The target was an anti-sigma factor antagonist.

Target sequence: MEAASRTGTPRVSRADRLSVETRPGRGPGTVVLTLDGELDHDTAEPLRDALETHSGVGRVVVDCSGLQFCDSTGLNLLLRARLRLLAAGGHVDLTGLRSPVDRIFEITGALKVFRVYEDVDAALAAPEA

Starting binder sequence: SLYTPEVLREREEYLRESRASKGLFDTLYDVYVNEDGMTPEQARARLRRDRRGLAELWLEEFRRRVRERERRRRARQ

The predicted pose of the binder on its target:
């Protein structure tokens, strides 16, 4: 077993508390970003990079089912990505919001400005336009 | 008690980090005025409410984390 050669991965990166996985959705112009961990000012970089990379697609679906925490930086990042995609004729949709993360969106009324789905399958089944 | 001096310092740091982004409230201001049709005065009043609600929410989350950490310690005993 040769996996031991990878045991020296860097540790102590606050960005490591959040992983962002990108995959295509069910049609051209749709991307799914799957979040796992905690989204805050220390960990936001991977999500910021992914949102910027896909700022020209018609639809970004952010799967929050693995998201355990979101601070003001995280909420702002999603809101600003929504504004950027809207300006280009696209959308940012959210899925799988769970307690306690869903309450930050409820307090600020952010649920009103995002299209929110139970899960990724529900989001991908919805009409794109 | 769950709220040792170390936990209280941790709480203060947690609240500070969770509330640090000035950018959020600038973004919400733009949403309230440009999409929801609020006057600047209405938007500012809403933002004051948002700030208080978010602070309370993040304090509740911190308390939850402290309790969960304590339960896990006790379960290992």
């Amino acid at each position: 077993m040769e996996a031991a050669s990878r045991t020296g991965t860097p540790r102590v990166s606050r960005a490591d508390r959040l992983s962002v996985e990108t995959r295509p959705g069910r049609g051209p112009g749709t991307v799914v970003l799957t979040l796992d961990g905690e989204l805050d000012h220390d960990t936001a970089e991977p999500l910021r990079d992914a949102l910027e990379t896909h700022s020209g697609v018609g639809r970004v679906v952010v799967d929050c089912s693995g998201l355990q925490f979101c601070d003001s930086t995280g909420l702002n990042l999603l809101l600003r990505a929504r504004l950027r995609l809207l300006a280009a004729g696209g959308h940012v949709d959210l899925t799988g919001l769970r307690s306690p993360v869903d309450r930050i969106f409820e307090i600020t009324g952010a649920l009103k400005v995002f299209r929110v789905y139970e899960d990724v399958d529900a989001a991908l089944a919805a009409p794109e336009a | 008690s769950l709220y040792t001096p170390e936990v209280l310092r941790e709480r203060e740091e947690y609240l500070r980090e969770s509330r640090a982004s000035k950018g959020l409230f600038d973004t919400l201001y733009d949403v309230y005025v440009n999409e929801d049709g609020m006057t600047p005065e209405q938007a500012r009043a809403r933002l004051r409410r948002d700030r208080r609600g978010l602070a309370e929410l993040w304090l509740e989350e911190f308390r939850r984390r402290v309790r969960e950490r304590e339960r896990r310690r006790r379960a290992r005993q």

All structures and binding effects described here were predicted by computation, and none was measured experimentally.

## Candidate 1: L28G

L28G removed a binder side chain in helix 2 that lay against target L79 and T108. For this variant, the predicted strength of binding shrank sharply. No reliable binding mode emerged, suggesting that the leucine's nonpolar bulk mattered, although glycine may also have loosened the helix. The starting design remained the incumbent, the best design so far and the basis for the next candidate.

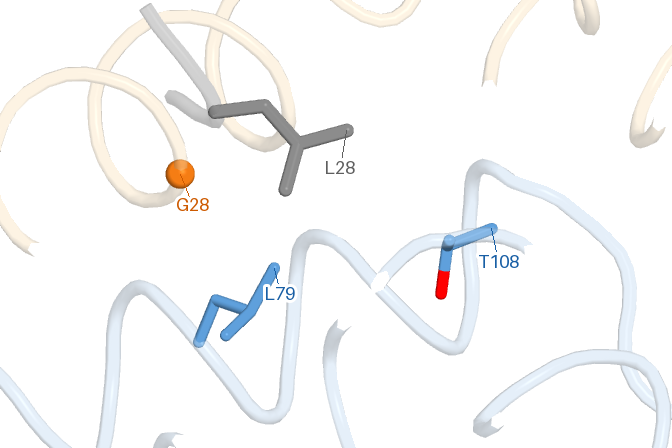
Binder edit L28G, with the old residue in gray, the new one in orange, and target L79 and T108 in blue. In every panel, a dashed line is a polar contact in that particular model; the text goes by what most predictions agree on, which may be fewer bonds.

## Candidate 2: G53W

G53W replaced a helix 3 glycine that only grazed target I107. The variant showed a large loss of predicted affinity and was dropped. The binder could not be placed with confidence, perhaps because the rigid indole ring needed more room than the site offered.

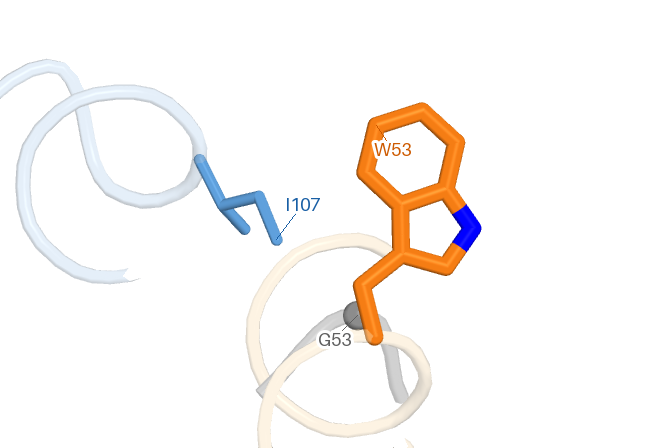
Binder edit G53W beside target I107.

## Candidate 3: E17I and L24A

E17I changed a helix 1 residue resting on target H41, and L24A shortened a helix 2 leucine contacting target S72, L75 and N76. With these edits, the complex was predicted to form far less readily, and neither was kept. Its geometry became uncertain. Lost leucine packing was a plausible cause, but the two effects could not be separated.

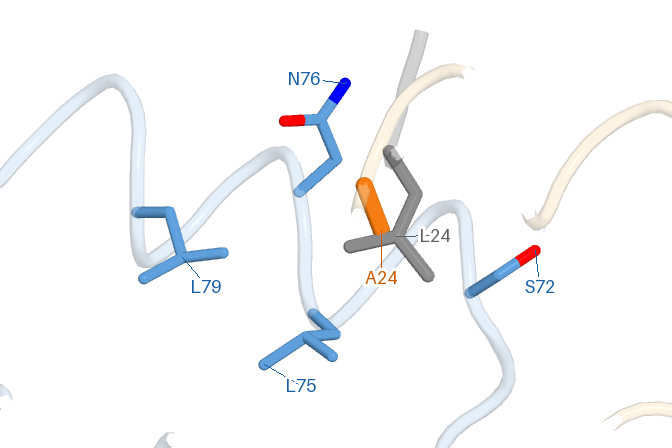
Binder edit L24A with target S72, L75, N76 and L79.

## Candidate 4: L24F

L24F enlarged the same leucine, next to target S72, L75 and N76. Modelled binding strength fell steeply, so leucine stayed. No dependable arrangement of the complex was found; the site probably accommodated a branched side chain better than a broad, flat ring.

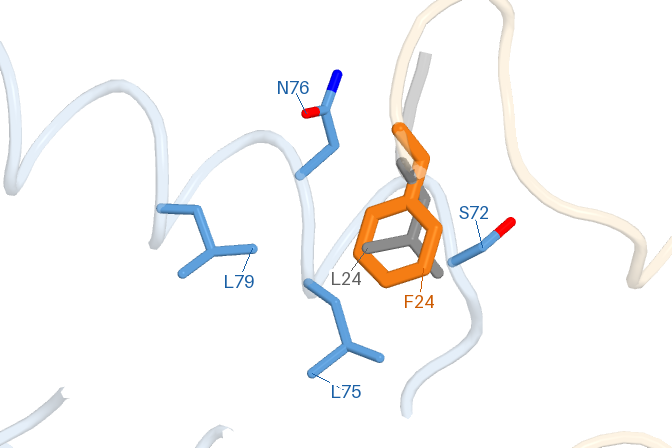
Binder edit L24F with target S72, L75, N76 and L79.

## Candidate 5: G53L

G53L put leucine at the helix 3 position that skimmed target I107. The variant gave a gain in predicted affinity and became the incumbent. L53 settled against target I107 and binder R16 met target H41, while binder S18 and S21 lost contacts with target S72 and binder D50 eased away from target T108. Leucine probably covered nonpolar surface that glycine left open, without the bulk of tryptophan, and may have steadied the helix.

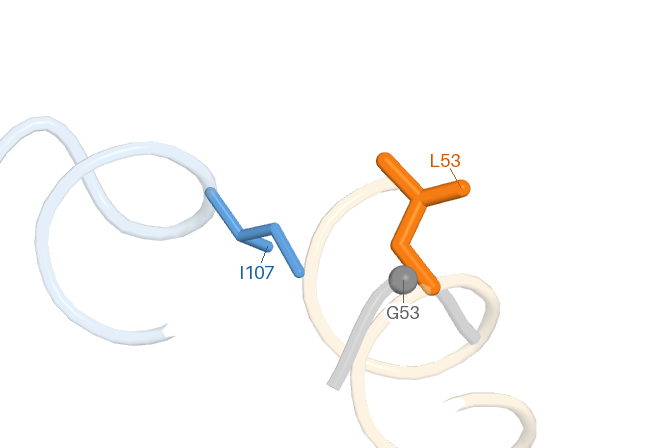
Binder edit G53L beside target I107.

## Candidate 6: E35Q

E35Q neutralized the helix 2 glutamate that formed a salt bridge with target R82. The complex was expected to form far less readily, and the edit was rejected. Q35 still hydrogen-bonded to R82, while binder R16 left target H41. Because glutamine is nearly the size of glutamate, the missing charge was the likely cause.

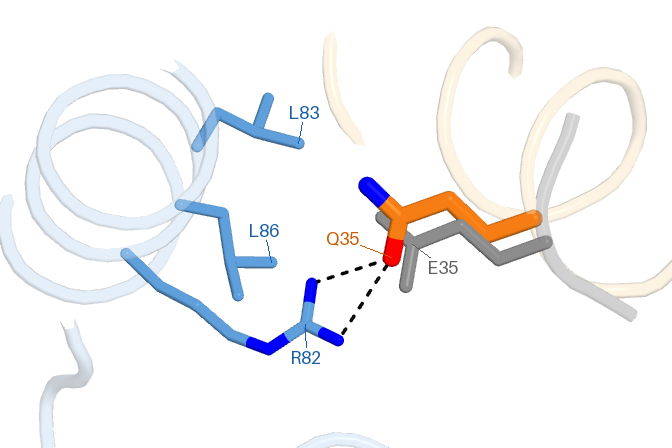
Binder edit E35Q with target R82, L83 and L86.

## Candidate 7: L54F

L54F altered a helix 3 leucine nestled among target I104, I107 and T108. Predicted binding strength dropped greatly, leaving the incumbent in place. The variant had no well-defined placement, consistent with a snug site that an aromatic ring would crowd.

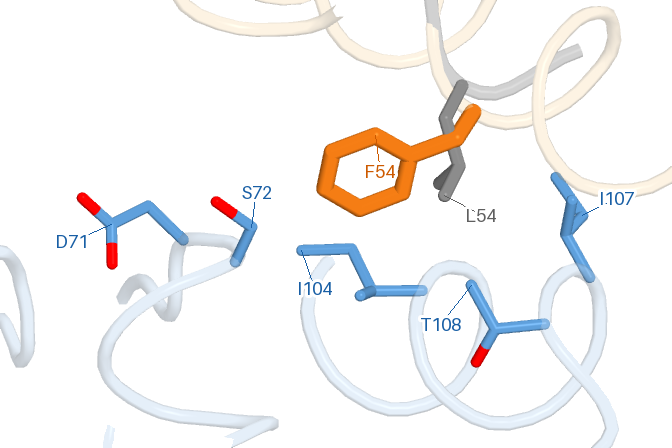
Binder edit L54F with target D71, S72, I104, I107 and T108.

## Candidate 8: L28D

L28D introduced an acid where the helix 2 leucine met target L79 and T108. The result was a large loss of computed affinity, and the edit was discarded. No trustworthy complex was obtained. Like glycine, aspartate probably failed to replace the nonpolar contact, and burying its charge would add a further cost.

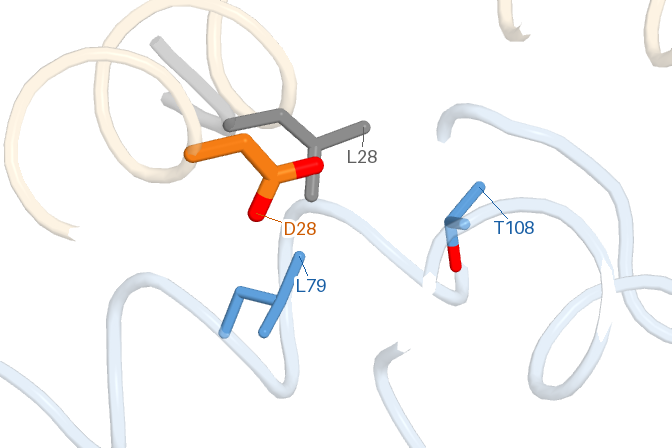
Binder edit L28D, laid onto the earlier design's pose, with target L79 and T108.

## Candidate 9: A20I and Y32L

A20I enlarged a loop residue that brushed target S72 and T73, while Y32L removed a helix 2 tyrosine hydrogen-bonded to the backbone of target T108. The complex was predicted to form much less readily, so both were dropped. I20 only skimmed S72, and L32 made no lasting target contact. Among other shifts, binder Y14 gained contact with target F69 and binder R65 lost it. Leucine's inability to supply the hydrogen bond may have contributed, though neither edit was tested alone.

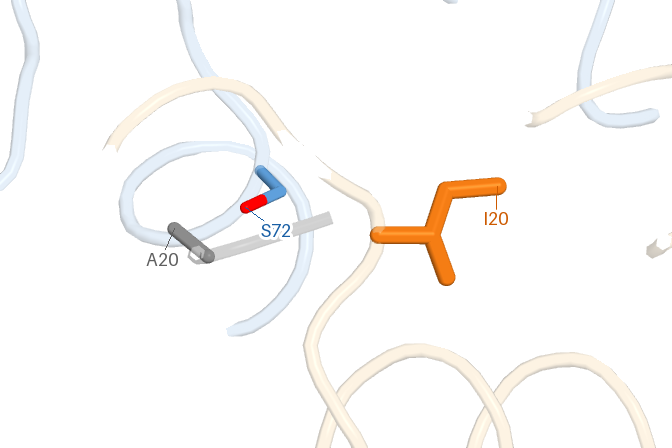
Binder edit A20I near target S72, with the old binder laid onto the new pose.

## Candidate 10: L24Q and D50F

L24Q put a polar group in helix 2 against target S72, L75 and N76, and D50F replaced a helix 3 aspartate at the fringe of target I107 and T108. Predicted binding strength shrank severely, and the incumbent stood. The binder's position could not be established. A buried amide, an oversized ring or both could have been responsible.

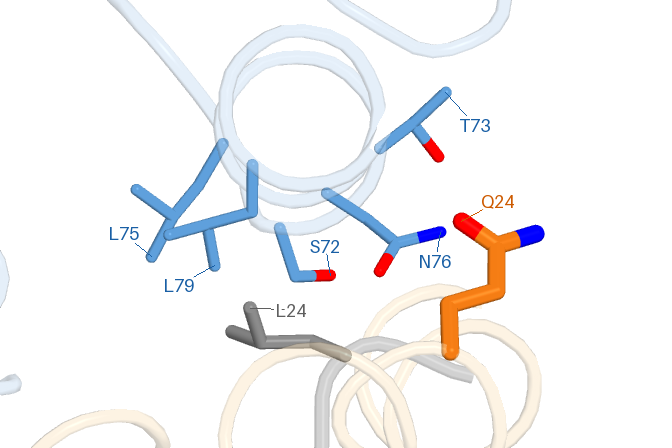
Binder edit L24Q with target S72, T73, L75, N76 and L79.

## Candidate 11: R19F and D50V

R19F changed a helix 1 arginine with no persistent target contact, and D50V changed the aspartate bordering target I107 and T108. The pair brought a large gain in predicted affinity and joined G53L in the incumbent.

V50 fitted against I107 and T108, whereas F19 only grazed target S72. Binder S18 gained backbone hydrogen bonds with S72 and binder S21 regained contact with it, while binder R16 left target H41. A compact nonpolar valine plausibly suited the I107 surface better than a carboxylate, and the end of helix 1 may have seated better, but neither edit could be credited alone.

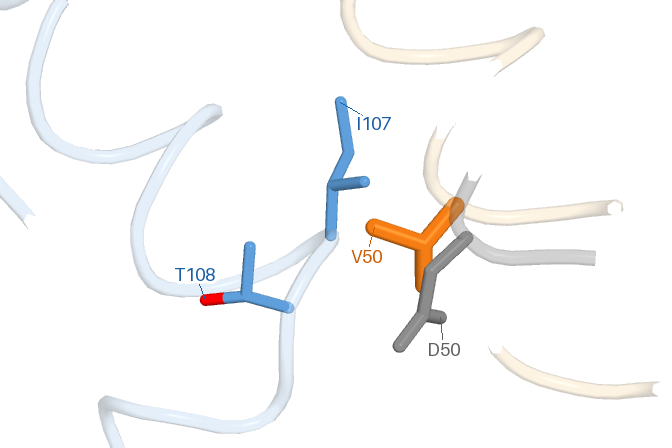
Binder edit D50V with target I107 and T108.

## Candidate 12: L54Q

L54Q placed an amide where the helix 3 leucine touched target I104, I107 and T108. The modelled complex formed far less readily, and leucine was retained. Q54 kept only the I104 contact, several backbone hydrogen bonds to target S72 disappeared, and binder R11 approached the like-charged target R17. New contacts, including one from binder R46 to the target I107 backbone, did not compensate. Together with L54F, this suggested a need for both leucine's shape and its hydrophobicity.

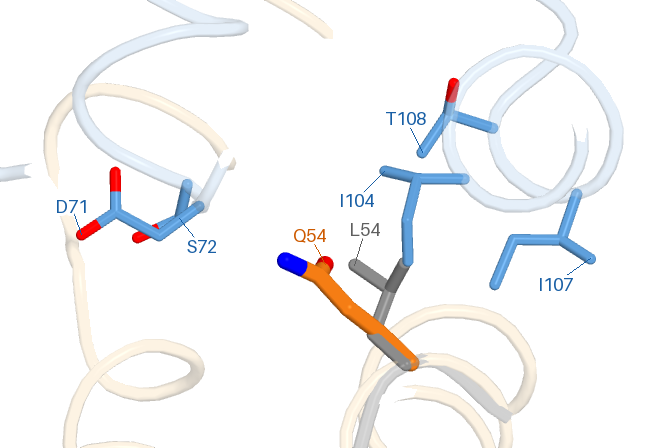
Binder edit L54Q with target D71, S72, I104, I107 and T108.

## Candidate 13: Y14H and G23N

Y14H exchanged a helix 1 tyrosine lying on target F69, and G23N altered a loop glycine in marginal contact with target N76. Predicted binding strength declined, and neither edit was kept. H14 lay against target H41 instead, while N23 remained marginal. Binder S18 gained a hydrogen bond to target S72, but several backbone bonds to that serine were lost. Either these losses or the departure from F69 could have explained the decline.

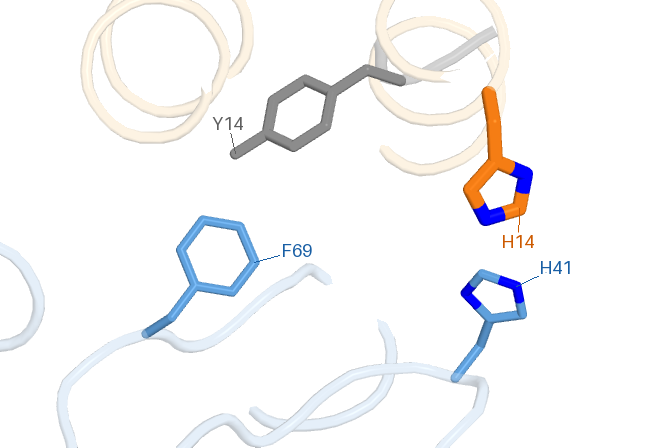
Binder edit Y14H with target H41 and F69.

## Candidate 14: S21R and R76L

S21R replaced a loop serine that touched target S72 and T73 and hydrogen-bonded to target S72 and N76. R76L changed a binder helix 3 residue with no regular target contact. The variant lost predicted affinity and was set aside. R21 reached over to hydrogen-bond with target H41, binder L76 stayed unengaged, and binder S18 and A20 lost backbone bonds to S72. Arginine was probably too long for the serine's niche, though its effect was not isolated.

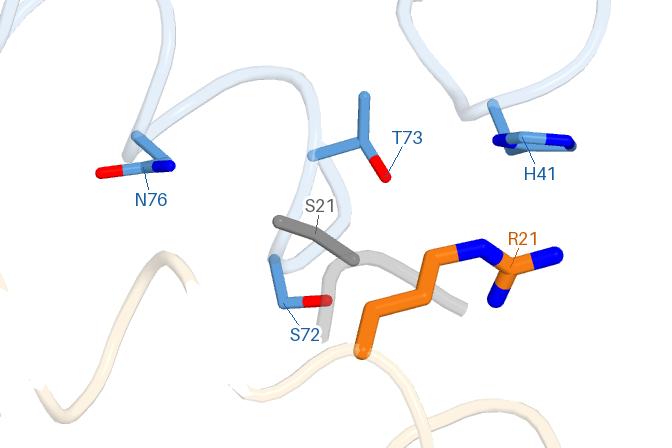
Binder edit S21R with target H41, S72, T73 and N76.

## Candidate 15: L28Q and E61Q

L28Q changed the helix 2 leucine contacting target L79 and T108, and E61Q neutralized a helix 3 glutamate resting on target F69. The complex was expected to form far less readily, and both were rejected. The binder shifted: Q28 kept only L79, Q61 moved to target P100, and backbone bonds to target S72 were lost. This fitted the apparent need for a nonpolar residue at position 28, although E61Q may have contributed.

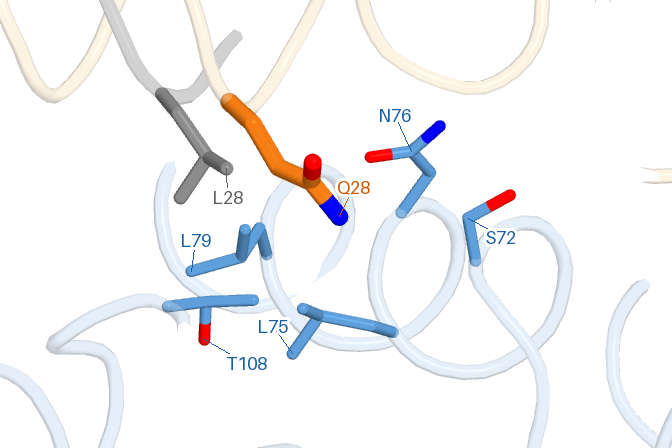
Binder edit L28Q with target S72, L75, N76, L79 and T108.

## Candidate 16: S18F

S18F enlarged the helix 1 serine whose backbone hydrogen-bonded to target S72. Computed binding strength decreased, so serine stayed. F18 pressed against target D71 and S72 and kept some backbone bonding, but binder A20 and S21 lost their hydrogen bonds to S72, and S21 its bond to target N76. The ring apparently gained packing at the expense of the neighboring loop.

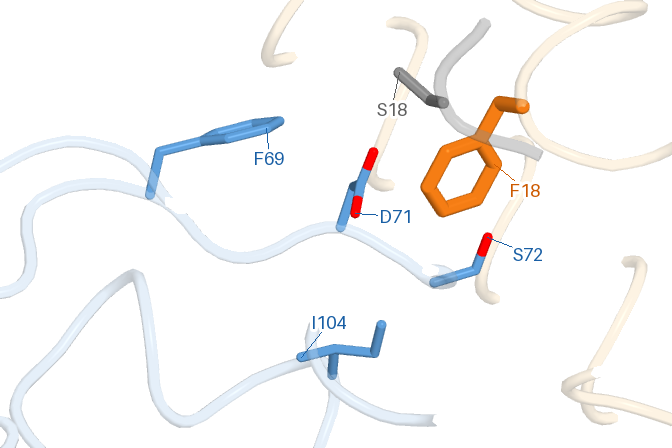
Binder edit S18F with target F69, D71, S72 and I104.

## Candidate 17: S21T and Y32R

S21T added a methyl group to the loop serine bonded to target S72 and N76, and Y32R replaced the helix 2 tyrosine that touched target T108 and bonded to its backbone. A loss of predicted affinity followed, and the incumbent was unchanged. R32 preserved the backbone bond, but T21 only brushed S72. Despite some new contacts, binder A20 and W58 lost hydrogen bonds to target S72 and C70, respectively. Branching may have crowded the loop, but a cost from Y32R could not be excluded.

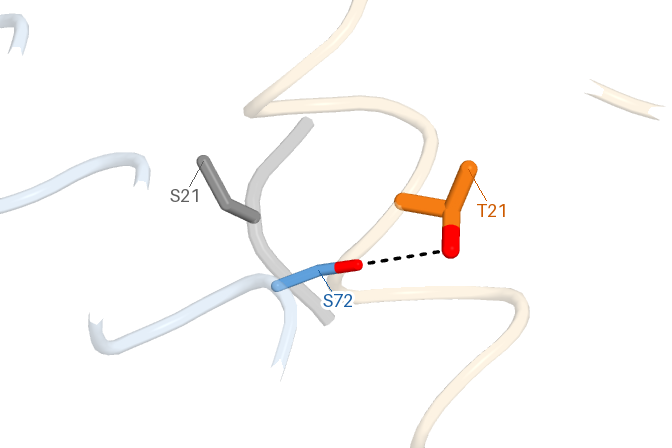
Binder edit S21T near target S72, with the old binder laid onto the new pose.

## Candidate 18: Y14F

Y14F removed the hydroxyl from the helix 1 ring lying on target F69. The complex was predicted to form more readily, and the variant became the incumbent. F14 stayed on F69, while binder L28 lost contact with target L79. The contacts did not explain the gain; possibly the less polar ring was easier to bury.

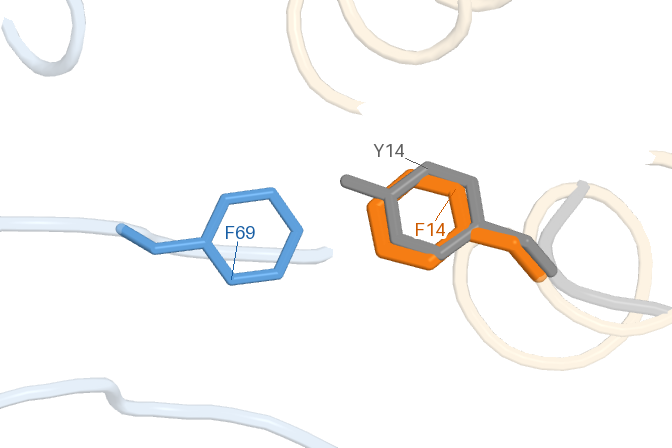
Binder edit Y14F beside target F69.

## Candidate 19: W58F

W58F shrank a helix 3 tryptophan that contacted target F69, D71, S72 and I104 and hydrogen-bonded to the target C70 backbone. Predicted binding strength persisted at about the same level, and the edit was not adopted. F58 retained the F69, D71 and I104 contacts, suggesting that aromatic packing mattered more here than the hydrogen bond.

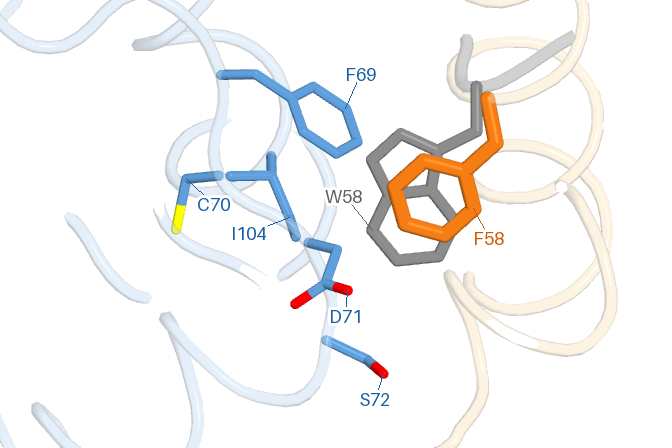
Binder edit W58F with target F69, C70, D71, S72 and I104.

## Final design and target preferences

The best design was candidate 18, carrying Y14F, R19F, D50V and G53L. Its interface was modelled with confidence, and its predicted binding was far better than that of the start.

Final binder sequence: SLYTPEVLREREEFLRESFASKGLFDTLYDVYVNEDGMTPEQARARLRRVRRLLAELWLEEFRRRVRERERRRRARQ

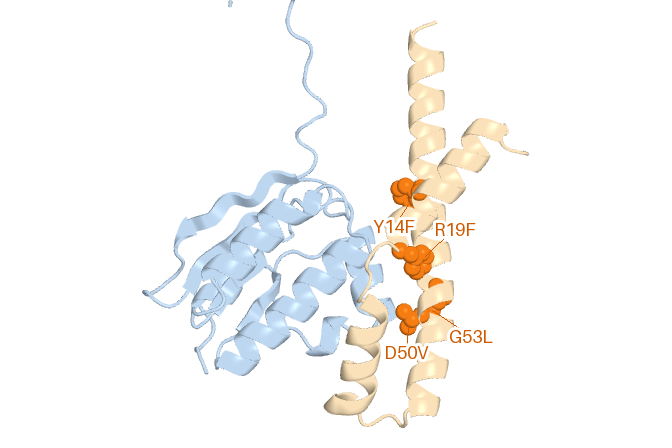
The final complex, with the target in pale blue, the binder in pale orange, and side chains that differ from the start as orange spheres.

The predictions favored aliphatic side chains of moderate size at the core: binder L24 against target S72, L75 and N76, and binder L28, V50, L53, L54 and L57 across target I104, I107 and T108. Near target F69 they favored aromatic rings, with phenylalanine at binder position 14 and either tryptophan or phenylalanine at 58.

Around this core, the favored designs kept serines at binder positions 18 and 21, supporting hydrogen bonds to target S72 and N76, a hydrogen-bond donor at 32 facing the target T108 backbone, and a negative charge at 35 opposite target R82. Binder D36 and R65 also formed salt bridges with target K112 and E38, but, like L57, were never varied.

The predictions disfavored aromatic bulk at binder positions 18, 24, 53 and 54, glycine or aspartate at 28, and glutamine at 35 or 54. Paired edits also argued, less directly, against a smaller or polar residue at 24 and a larger one at 21.